Side-chain replacements in a minibinder against an Aha1-like domain

The target was the Activator of Hsp90 ATPase homologue 1/2-like C-terminal domain-containing protein.

Target sequence: MEIKLIAQVKTVINAPIEKVWEALVNPEIIKEYMFGTTVVSDWKEGSQIVWKGEWKGKAYEDKGTILQFNERSILQYSHFSPLTGKPDLPENYHVVTITLTALKKGVEVELTQDNNETEKEQKHSEDNWNTMLEGLKKFLENKVSA

Starting minibinder: EDYFDLLIRFAQLLRRGSEEDMEEAKEVFEKLMKMLKNEPKGSPDEKQFRFKLNYIIHQHEDVIKKYFKNGKYLKLLKKNNDDDDDQ

In silico complex, binder last:
């Protein structure tokens, strides 16, 4: 598999690192900021990870493999979505890496995604991930205040 | 007509991008918009629908702007600040 361009986004979340990590791996919390998406995984290196969506009794799945799982530090997985319009082939998977770094105030969340074929795809991936990270940030920071 | 099959077909057509593909993409899009209009505003199903549709549109923005010169697409792009990926 050829790695082309890497999308990279960062945000700082004003919440304990334990809560940030939990929101990345707890399926009940993931549903809250990912529009009801059900995540299924054993959360072990080499295990499958599946993202299930449902609409009016019909379902689809994104899928991948957990590549690294270092609690409160690194979550890395491969990912394929049929919504890309690409066939389910190894060259159409992305490797997504989420890294947490404790700061003096808050937690830095850095996300990278490889295998973007063009600069426009890279930019669109970054925009999409920024939207997701902002949703996560809003959920965690607003949940503490509520 | 299955919502996810229509979304996947839409993405496939936009990715290929021939004139014939773009004519079919317009038909698929109109079906998707009818389904979206039937969802209660703000419901979980409406939010998921908007998120997935906007994901596809944003990945193909140049093709969309070229062949779909209807302001509806631009309004969708502008109003969806809460888009999340399933990635």
């Amino acid at each position: 598999m050829e790695i082309k361009l890497i999308a990279q986004v960062k945000t700082v979340i004003n919440a304990p690192i334990e809560k940030v990590w939990e929101a990345l791996v707890n399926p009940e919390i993931i549903k809250e900021y990912m529009f009801g998406t059900t995540v299924v995984s054993d959360w072990k290196e080499g295990s499958q990870i599946v993202w299930k969506g449902e609409w009016k009794g019909k379902a689809y799945e994104d899928k991948g493999t957990i590549l690294q799982f270092n609690e409160r530090s690194i979550l890395q997985y491969s990912h394929f979505s049929p919504l890309t319009g690409k066939p389910d082939l190894p060259e159409n998977y992305h490797v997504v890496t989420i890294t947490l770094t404790a700061l003096k105030k808050g937690v830095e969340v850095e996300l990278t995604q490889d295998n973007n074929e063009t600069e426009k795809e890279q930019k669109h991936s970054e925009d999409n991930w920024n939207t997701m990270l902002e949703g996560l940030k809003k959920f965690l920071e607003n949940k503490v205040s509520a | 007509e299955d919502y996810f099959d229509l979304l996947i077909r839409f993405a496939q057509l936009l990715r290929r991008g021939s004139e014939e593909d773009m004519e079919e993409a317009k038909e698929v899009f109109e079906k998707l918009m009818k389904m979206l209009k039937n969802e209660p505003k703000g419901s979980p199903d409406e939010k998921q629908f908007r998120f997935k549709l906007n994901y596809i549109i944003h990945q193909h923005e140049d093709v969309i702007k070229k062949y779909f010169k209807n302001g509806k697409y631009l309004k969708l792009l502008k109003k969806n600040n809460d888009d999340d990926d399933d990635q």

All structures and outcomes described here were computed, and none was measured in an experiment.

1. The first variant changed the binder's D to K at position 2, Y to L at position 55 and H to Q at position 58. It was predicted to bind more weakly than the starting design. In the N-terminal loop, D2 had rested against the target's K58, and lysine kept that contact but brought two positive charges together. In helix 3, the smaller L55 still met the target's N128 but no longer reached L83, while Q58 preserved a backbone hydrogen bond with the target's H124. The salt bridge from binder D45 to target K56 also disappeared. Repulsion and lost packing were both plausible causes, and the starting design remained the current lead.

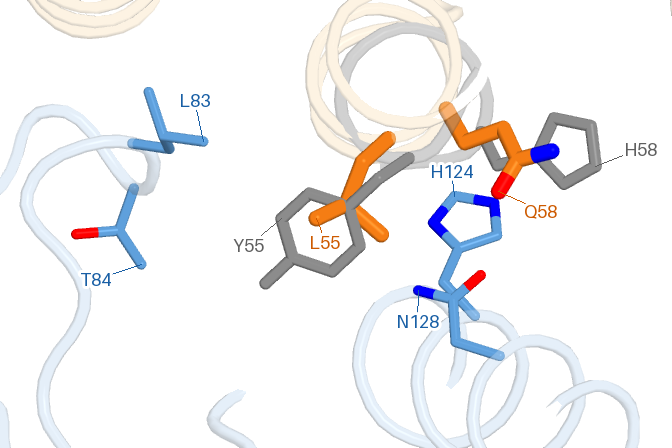
H to Q at position 58 and Y to L at position 55 are shown with target L83, T84, H124 and N128, with old side chains in gray, new ones in orange and target residues in blue. Dashes in these pictures mark polar contacts in a single prediction; the description keeps to bonds found in a majority of the models.

2. The next replacement was I to L at position 8, in binder helix 1. Its predicted effect was strongly negative. I8 had lain against the target's P82, and with leucine the binder could no longer be placed confidently on the target. The two side chains have the same size and similar hydrophobicity but branch at different carbons, so the fit here may have depended on shape. Isoleucine was retained.

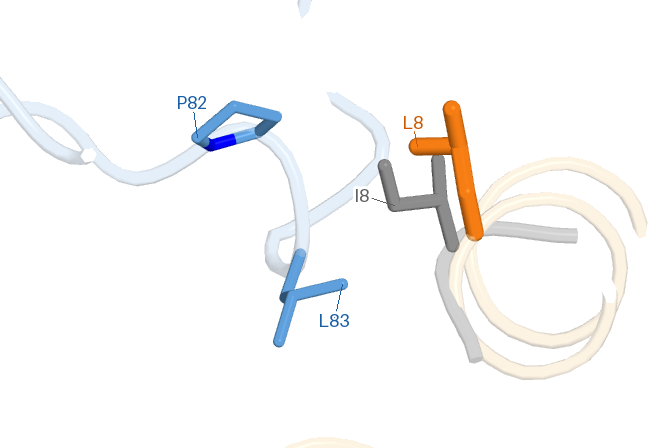
I to L at position 8 is shown with target P82 and L83.

3. Replacing P with N at position 44, in helix 3, left predicted binding about the same. The proline had made no consistent contact with the target. Asparagine reached the target's F35, and binder Q48 gained a hydrogen bond to the backbone of that residue, but the bridge between binder D45 and target K56 was lost. The gains and the loss may have offset each other, or all may have been minor. The current lead was unchanged.

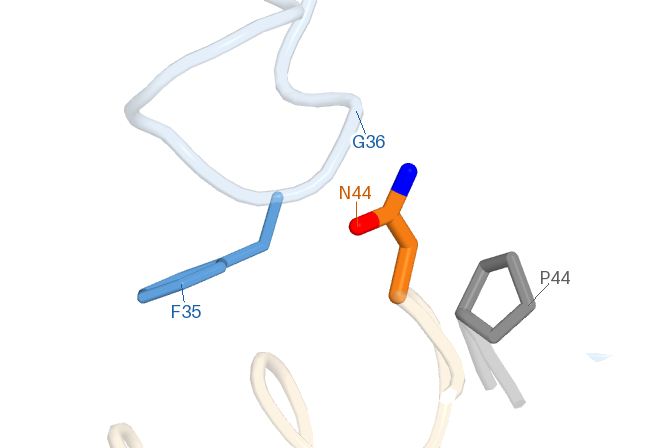
P to N at position 44 is shown with target F35 and G36.

4. A change of L to I at position 7, in helix 1, was computed to be highly unfavorable. L7 had made a hydrophobic contact with the target's L83, whereas the isoleucine variant had no reliable bound arrangement. Isoleucine branches next to the backbone and is less readily accommodated in a helix, which might have disturbed either the helix or its fit to the target. Leucine stayed.

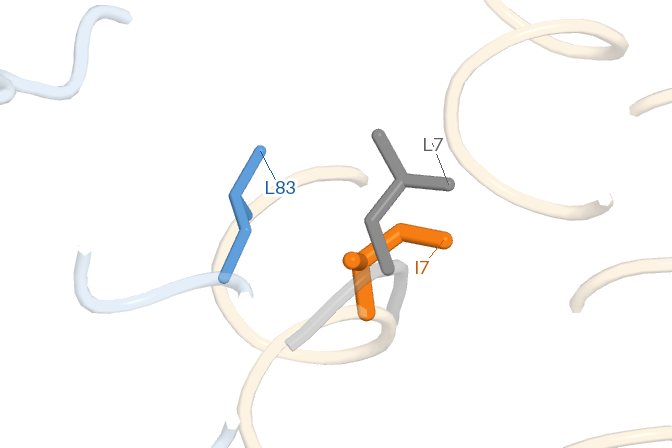
L to I at position 7 is shown with target L83.

5. With Q to S at position 87, the binder's last residue, the predicted effect was neutral. Neither side chain had a lasting contact with the target, as might be expected at the end of a polar tail. A contact appeared elsewhere, between binder M35 and target W55, without an evident benefit. The replacement was not kept.

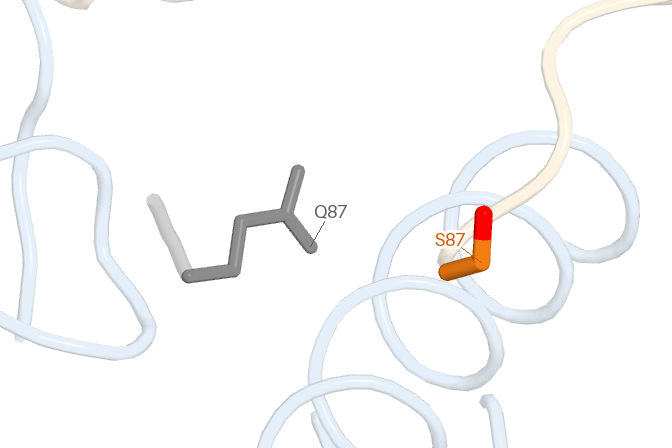
Q to S at position 87 is shown with the old binder superimposed on the new model and no target residue near enough to draw.

6. The neighboring replacement, D to S at position 86, made no appreciable difference to predicted binding. It removed a negative charge from the same tail, but neither aspartate nor serine engaged the target. The starting design continued as the current lead.

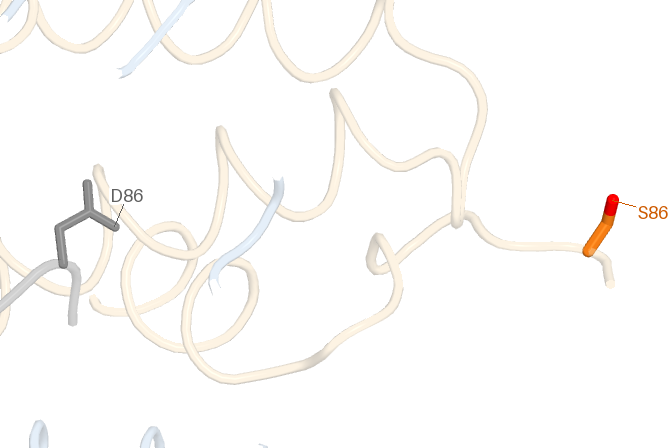
D to S at position 86 is shown with the old binder overlaid on the new model and no target residue within drawing range.

7. This variant combined F to N at position 4, N to Q at position 81 and Q to S at position 87, and was computed to be unfavorable. In helix 1, F4 had covered the target's strand residues G53, E54, W55, K58, A59 and Y60, a surface of aromatic rings, backbone and side-chain carbon that a small polar amide would cover poorly. The variant could not be docked with confidence. Because the other two positions lay in the tail without target contacts, and S87 alone had been neutral, loss of the ring was the likeliest cause, though it was not isolated. All three replacements were dropped.

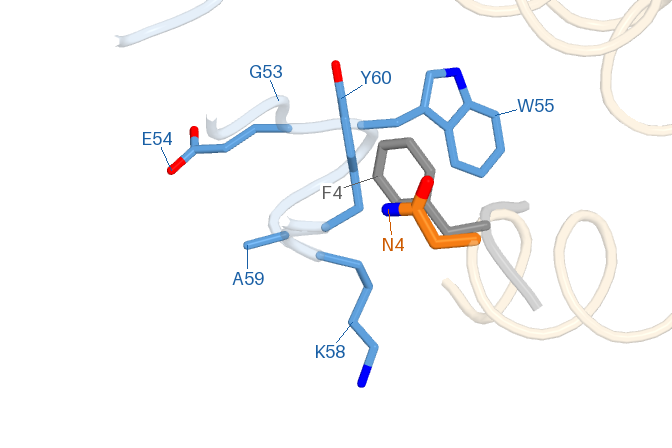
F to N at position 4 is shown with target G53, E54, W55, K58, A59 and Y60.

8. Y to W at position 3, R to K at position 15 and D to S at position 86 were introduced together. The predicted effect was negative. In helix 1, Y3 had leaned on the target's W55, and R15 had sat against the like-charged target K86. Tryptophan added bulk at the first site, and lysine preserved the positive charge at the second. No trustworthy complex emerged, so the new contacts were unknown. S86 had been neutral alone, which pointed to the helix replacements without distinguishing between them. The current lead stood.

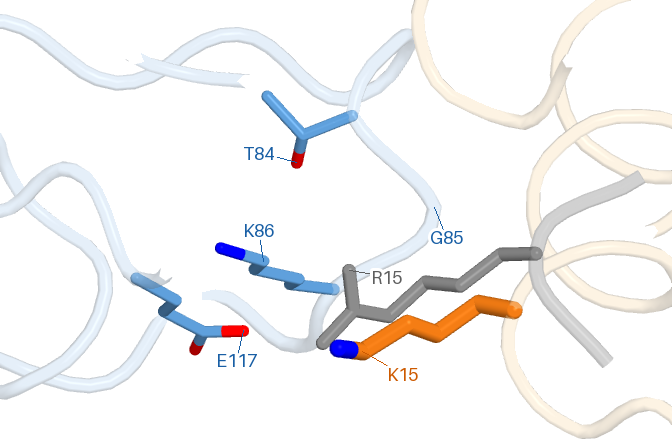
R to K at position 15 is shown with target T84, G85, K86 and E117.

9. A variant with I to M at position 8, Q to H at position 48 and K to I at position 52 was predicted to bind much more weakly. Besides I8 on the target's P82, it altered two polar anchors in helix 3. Q48 had hydrogen-bonded to the backbone of target E54, and K52 had hydrogen-bonded to target Y60 while lying against Y60 and L83. Histidine offers a different bonding geometry from glutamine, and isoleucine is shorter than lysine and has no polar tip. The binder's placement became uncertain, and no single replacement could be blamed. None was kept.

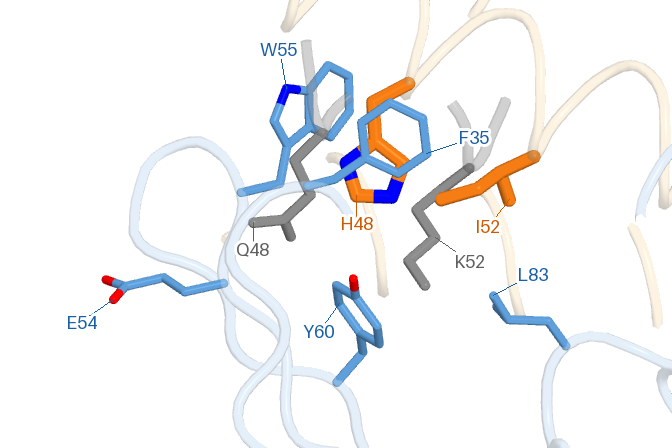
Q to H at position 48 and K to I at position 52 are shown with target F35, E54, W55, Y60 and L83.

10. The combination of Q to N at position 12, D to Y at position 62 and D to Q at position 82 was computed to be unfavorable. In helix 1, the shorter N12 only grazed the target's G85, on which Q12 had rested. In helix 3, the uncharged Y62 gave up the salt bridge to target K120 and found no regular partner. Tail position 82 stayed out of contact. The binder shifted, bringing its R15, Q48 and Y55 against target G85, F35 and T84, respectively, but these contacts apparently did not make up for the losses. The starting design was retained.

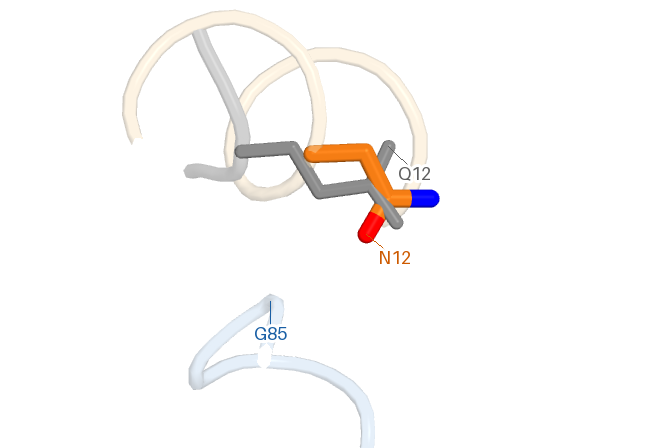
Q to N at position 12 is shown with target G85.

11. With R to D at position 15, in helix 1, the binder was predicted to bind more tightly. Arginine had placed a positive charge beside the target's K86. Aspartate formed a salt bridge with that lysine and also lay against the adjacent G85. Elsewhere, binder D45 gained a backbone hydrogen bond with target W55, and binder I56 met target L83. Turning repulsion into attraction was the simplest explanation, and it fitted the lack of benefit in the earlier variant containing K15. This design became the current lead.

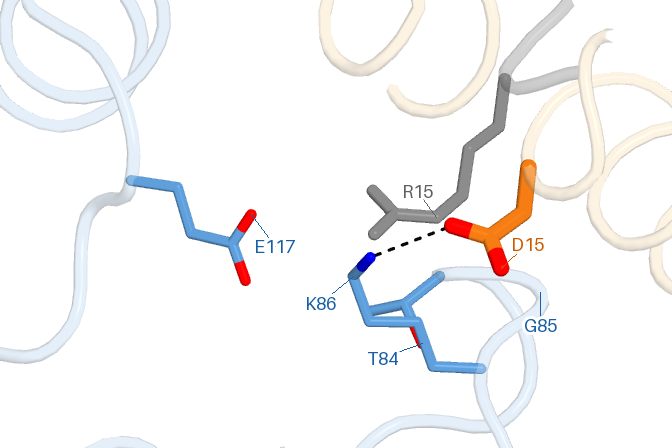
R to D at position 15 is shown with target T84, G85, K86 and E117.

12. Y to V at position 3, H to G at position 58 and Q to L at position 59 were added to the D15 design. The predicted effect was positive. V3 kept the contact with target W55 despite its smaller size. In helix 3, H58 had been lying against the target's H124, which glycine hardly reached. However, where Q59 had only brushed target E121, L59 settled against T84 and H124. Leucine may thus have supplied useful nonpolar packing as its neighbor withdrew, although the replacements were not tested separately. The gain came despite lost contacts from binder L7 to target L83 and from binder D45 and Q48 to target W55. All three replacements entered the current lead.

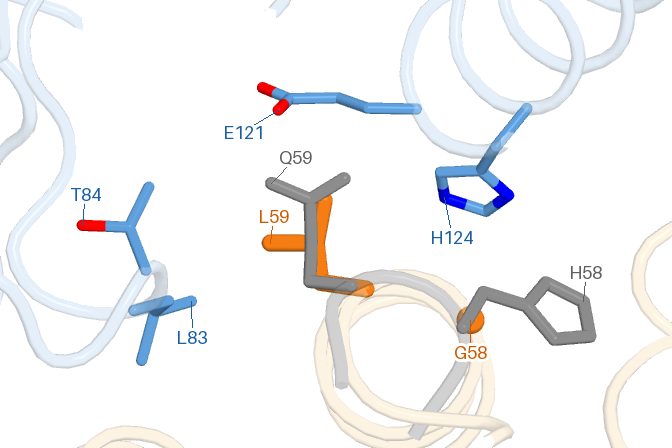
Q to L at position 59 and H to G at position 58 are shown with target L83, T84, E121 and H124.

13. A variant carrying D to I at position 2, I to L at position 8 and D to E at position 45 was predicted to bind more weakly than the current lead. I2 still touched the target's K58 but offered it no opposite charge, and L8 still met P82. In helix 3, the longer E45 made only glancing contact with target W55. Binder F4 moved off target G53, E54 and A59 and onto L83. A new salt bridge from binder D5 to target K58 and a hydrogen bond from binder Q48 to the target F35 backbone evidently did not compensate. The result agreed with the earlier cost of L8 alone, though all three replacements could have contributed. They were discarded.

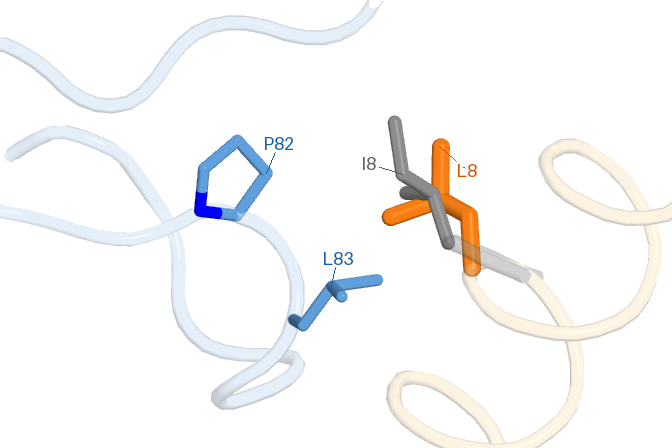
I to L at position 8 is shown with target P82 and L83.

14. Changing N to H at position 80, in helix 4, was computed to be neutral. Neither the amide nor the imidazole ring contacted the target consistently, so the exchange had little opportunity to affect the interface. The current lead kept its asparagine.

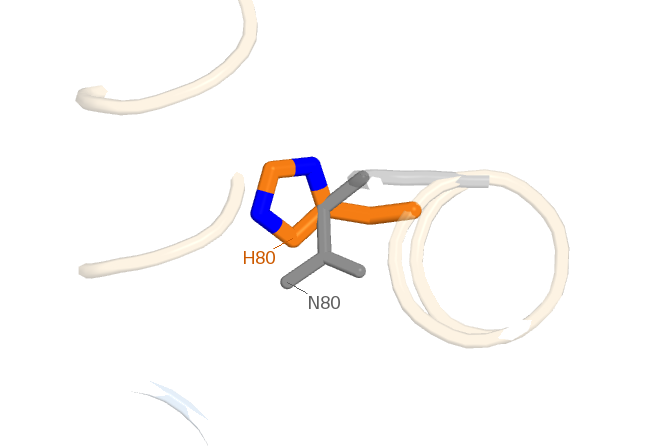
N to H at position 80 is shown with the old binder superimposed on the new model and no target residue close enough to draw.

15. The replacement of K with Y at position 52, in helix 3, was computed to be favorable. Tyrosine gave up the lysine's hydrogen bond to target Y60 but kept the packing against Y60 and L83. A broad ring probably suited these aromatic and aliphatic neighbors better than a flexible charged chain. Binder V3 also reached target K58, and binder D45 regained its backbone hydrogen bond with target W55 and came against K56. The result suggested that losing the bond to Y60 was not enough to explain the earlier variant containing I52. Y52 was carried into the current lead.

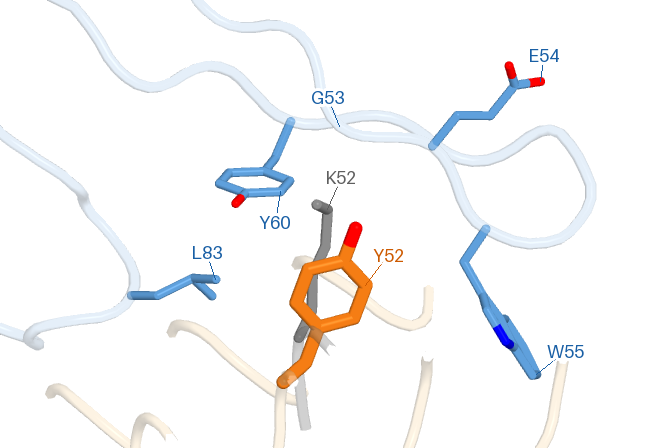
K to Y at position 52 is shown with target G53, E54, W55, Y60 and L83.

16. For F to Y at position 4, in helix 1, the predicted effect was negative. The ring stayed on target W55, K58 and Y60 but left E54 and A59 and reached L83. Nearby, binder V3 moved from target K58 to K56, binder D5 formed a salt bridge with K58, and binder L7 met W55. Meanwhile, binder E39 lost its packing on target W55, and binder D45 lost its backbone hydrogen bond there. The added hydroxyl may have been hard to accommodate against the strands, displacing the ring. Phenylalanine was retained.

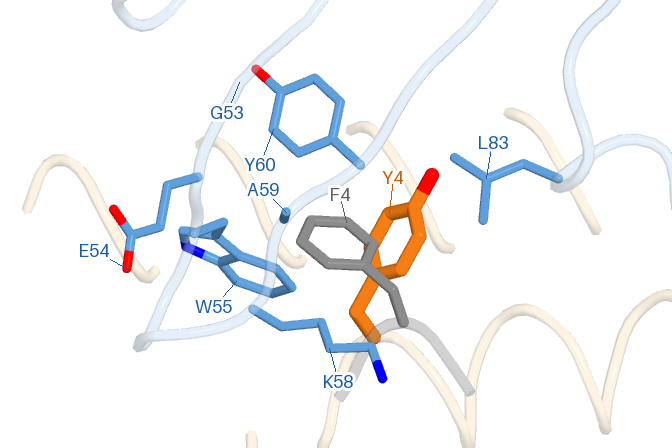
F to Y at position 4 is shown with target G53, E54, W55, K58, A59, Y60 and L83.

17. P to N at position 44 was tried again, now in the current lead, and predicted binding was essentially unchanged. This time neither residue held a contact with the target. The asparagine's earlier approach to target F35 therefore seemed incidental, and proline stayed.

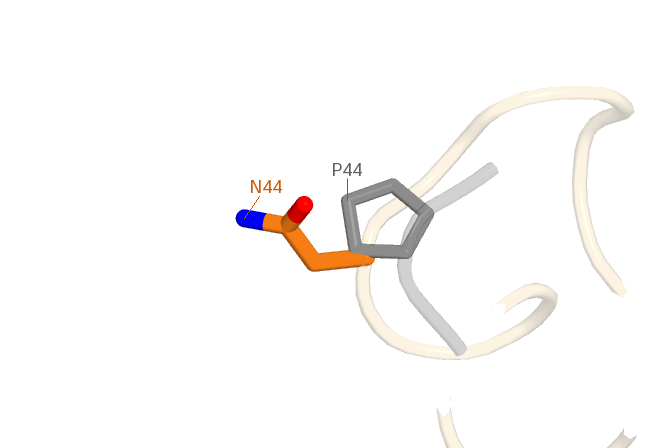
P to N at position 44 is shown with no target residue near enough to draw.

18. D to M at position 83 had no notable predicted effect. It exchanged a charged side chain for a hydrophobic one in the binder's tail, where neither found a stable partner on the target. The replacement was not adopted.

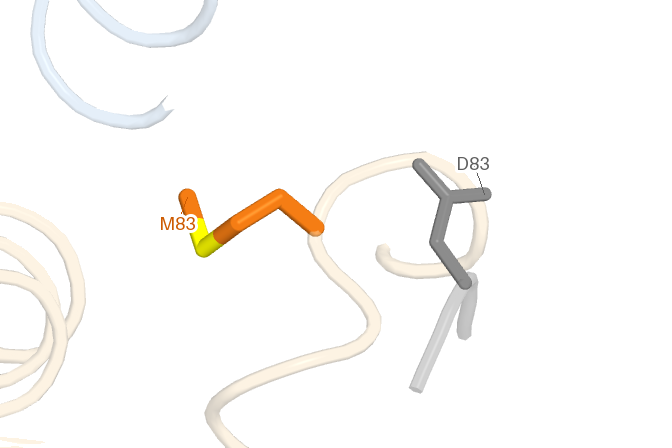
D to M at position 83 is shown with the old binder overlaid on the new model and no target residue within drawing range.

The best design overall was variant 15, which differed from the start by V3, D15, Y52, G58 and L59. Its interface was modelled with confidence, and it was predicted to bind far more tightly than the starting design.

Final minibinder: EDVFDLLIRFAQLLDRGSEEDMEEAKEVFEKLMKMLKNEPKGSPDEKQFRFYLNYIIGLHEDVIKKYFKNGKYLKLLKKNNDDDDDQ

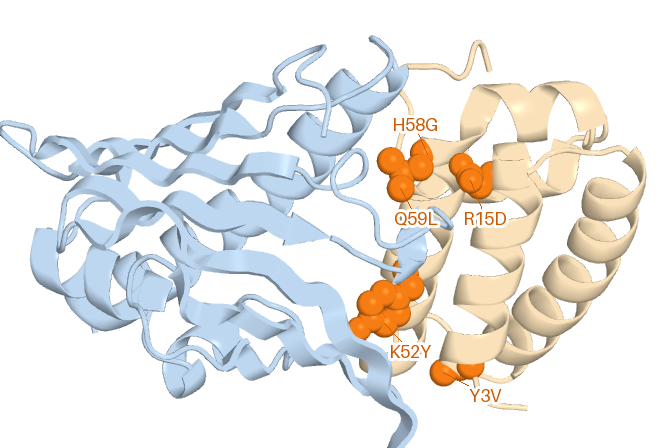
The whole final complex is shown with the target in pale blue, the binder in pale orange and the side chains that differ from the start as orange spheres.

The predictions favored closely fitted hydrophobic side chains over the target's strands and the region around P82 and L83. At binder position 4, phenylalanine covered target E54, W55, K58, A59 and Y60 and was preferred to tyrosine. Binder V3 and F49 also lay against target W55, and binder F51 against target F35. Isoleucine suited position 8 on target P82, and leucine was preferred at position 7, although it had no target contact in the final model. Tyrosine suited position 52, against target Y60 and L83, with binder Y55 and I56 also on L83. Leucine at position 59 covered target T84 and H124, though its benefit was seen only together with V3 and G58.

Around this packing, the predictions favored acidic side chains facing the target's lysines. The clearest case was binder D15 with target K86, while binder E39 paired with K56, D62 paired with K120, and D2 lay against K58. Binder Q12 on target G85, D45 on target W55, and Q48 bonded to the target backbone at F35 and E54 were also retained, though none was changed alone. The predictions argued against positive charges beside the target's lysines, added polarity at position 4, and swaps between leucine and isoleucine at positions 7 and 8. Replacements at position 44 and near the binder's C terminus offered no predicted gain.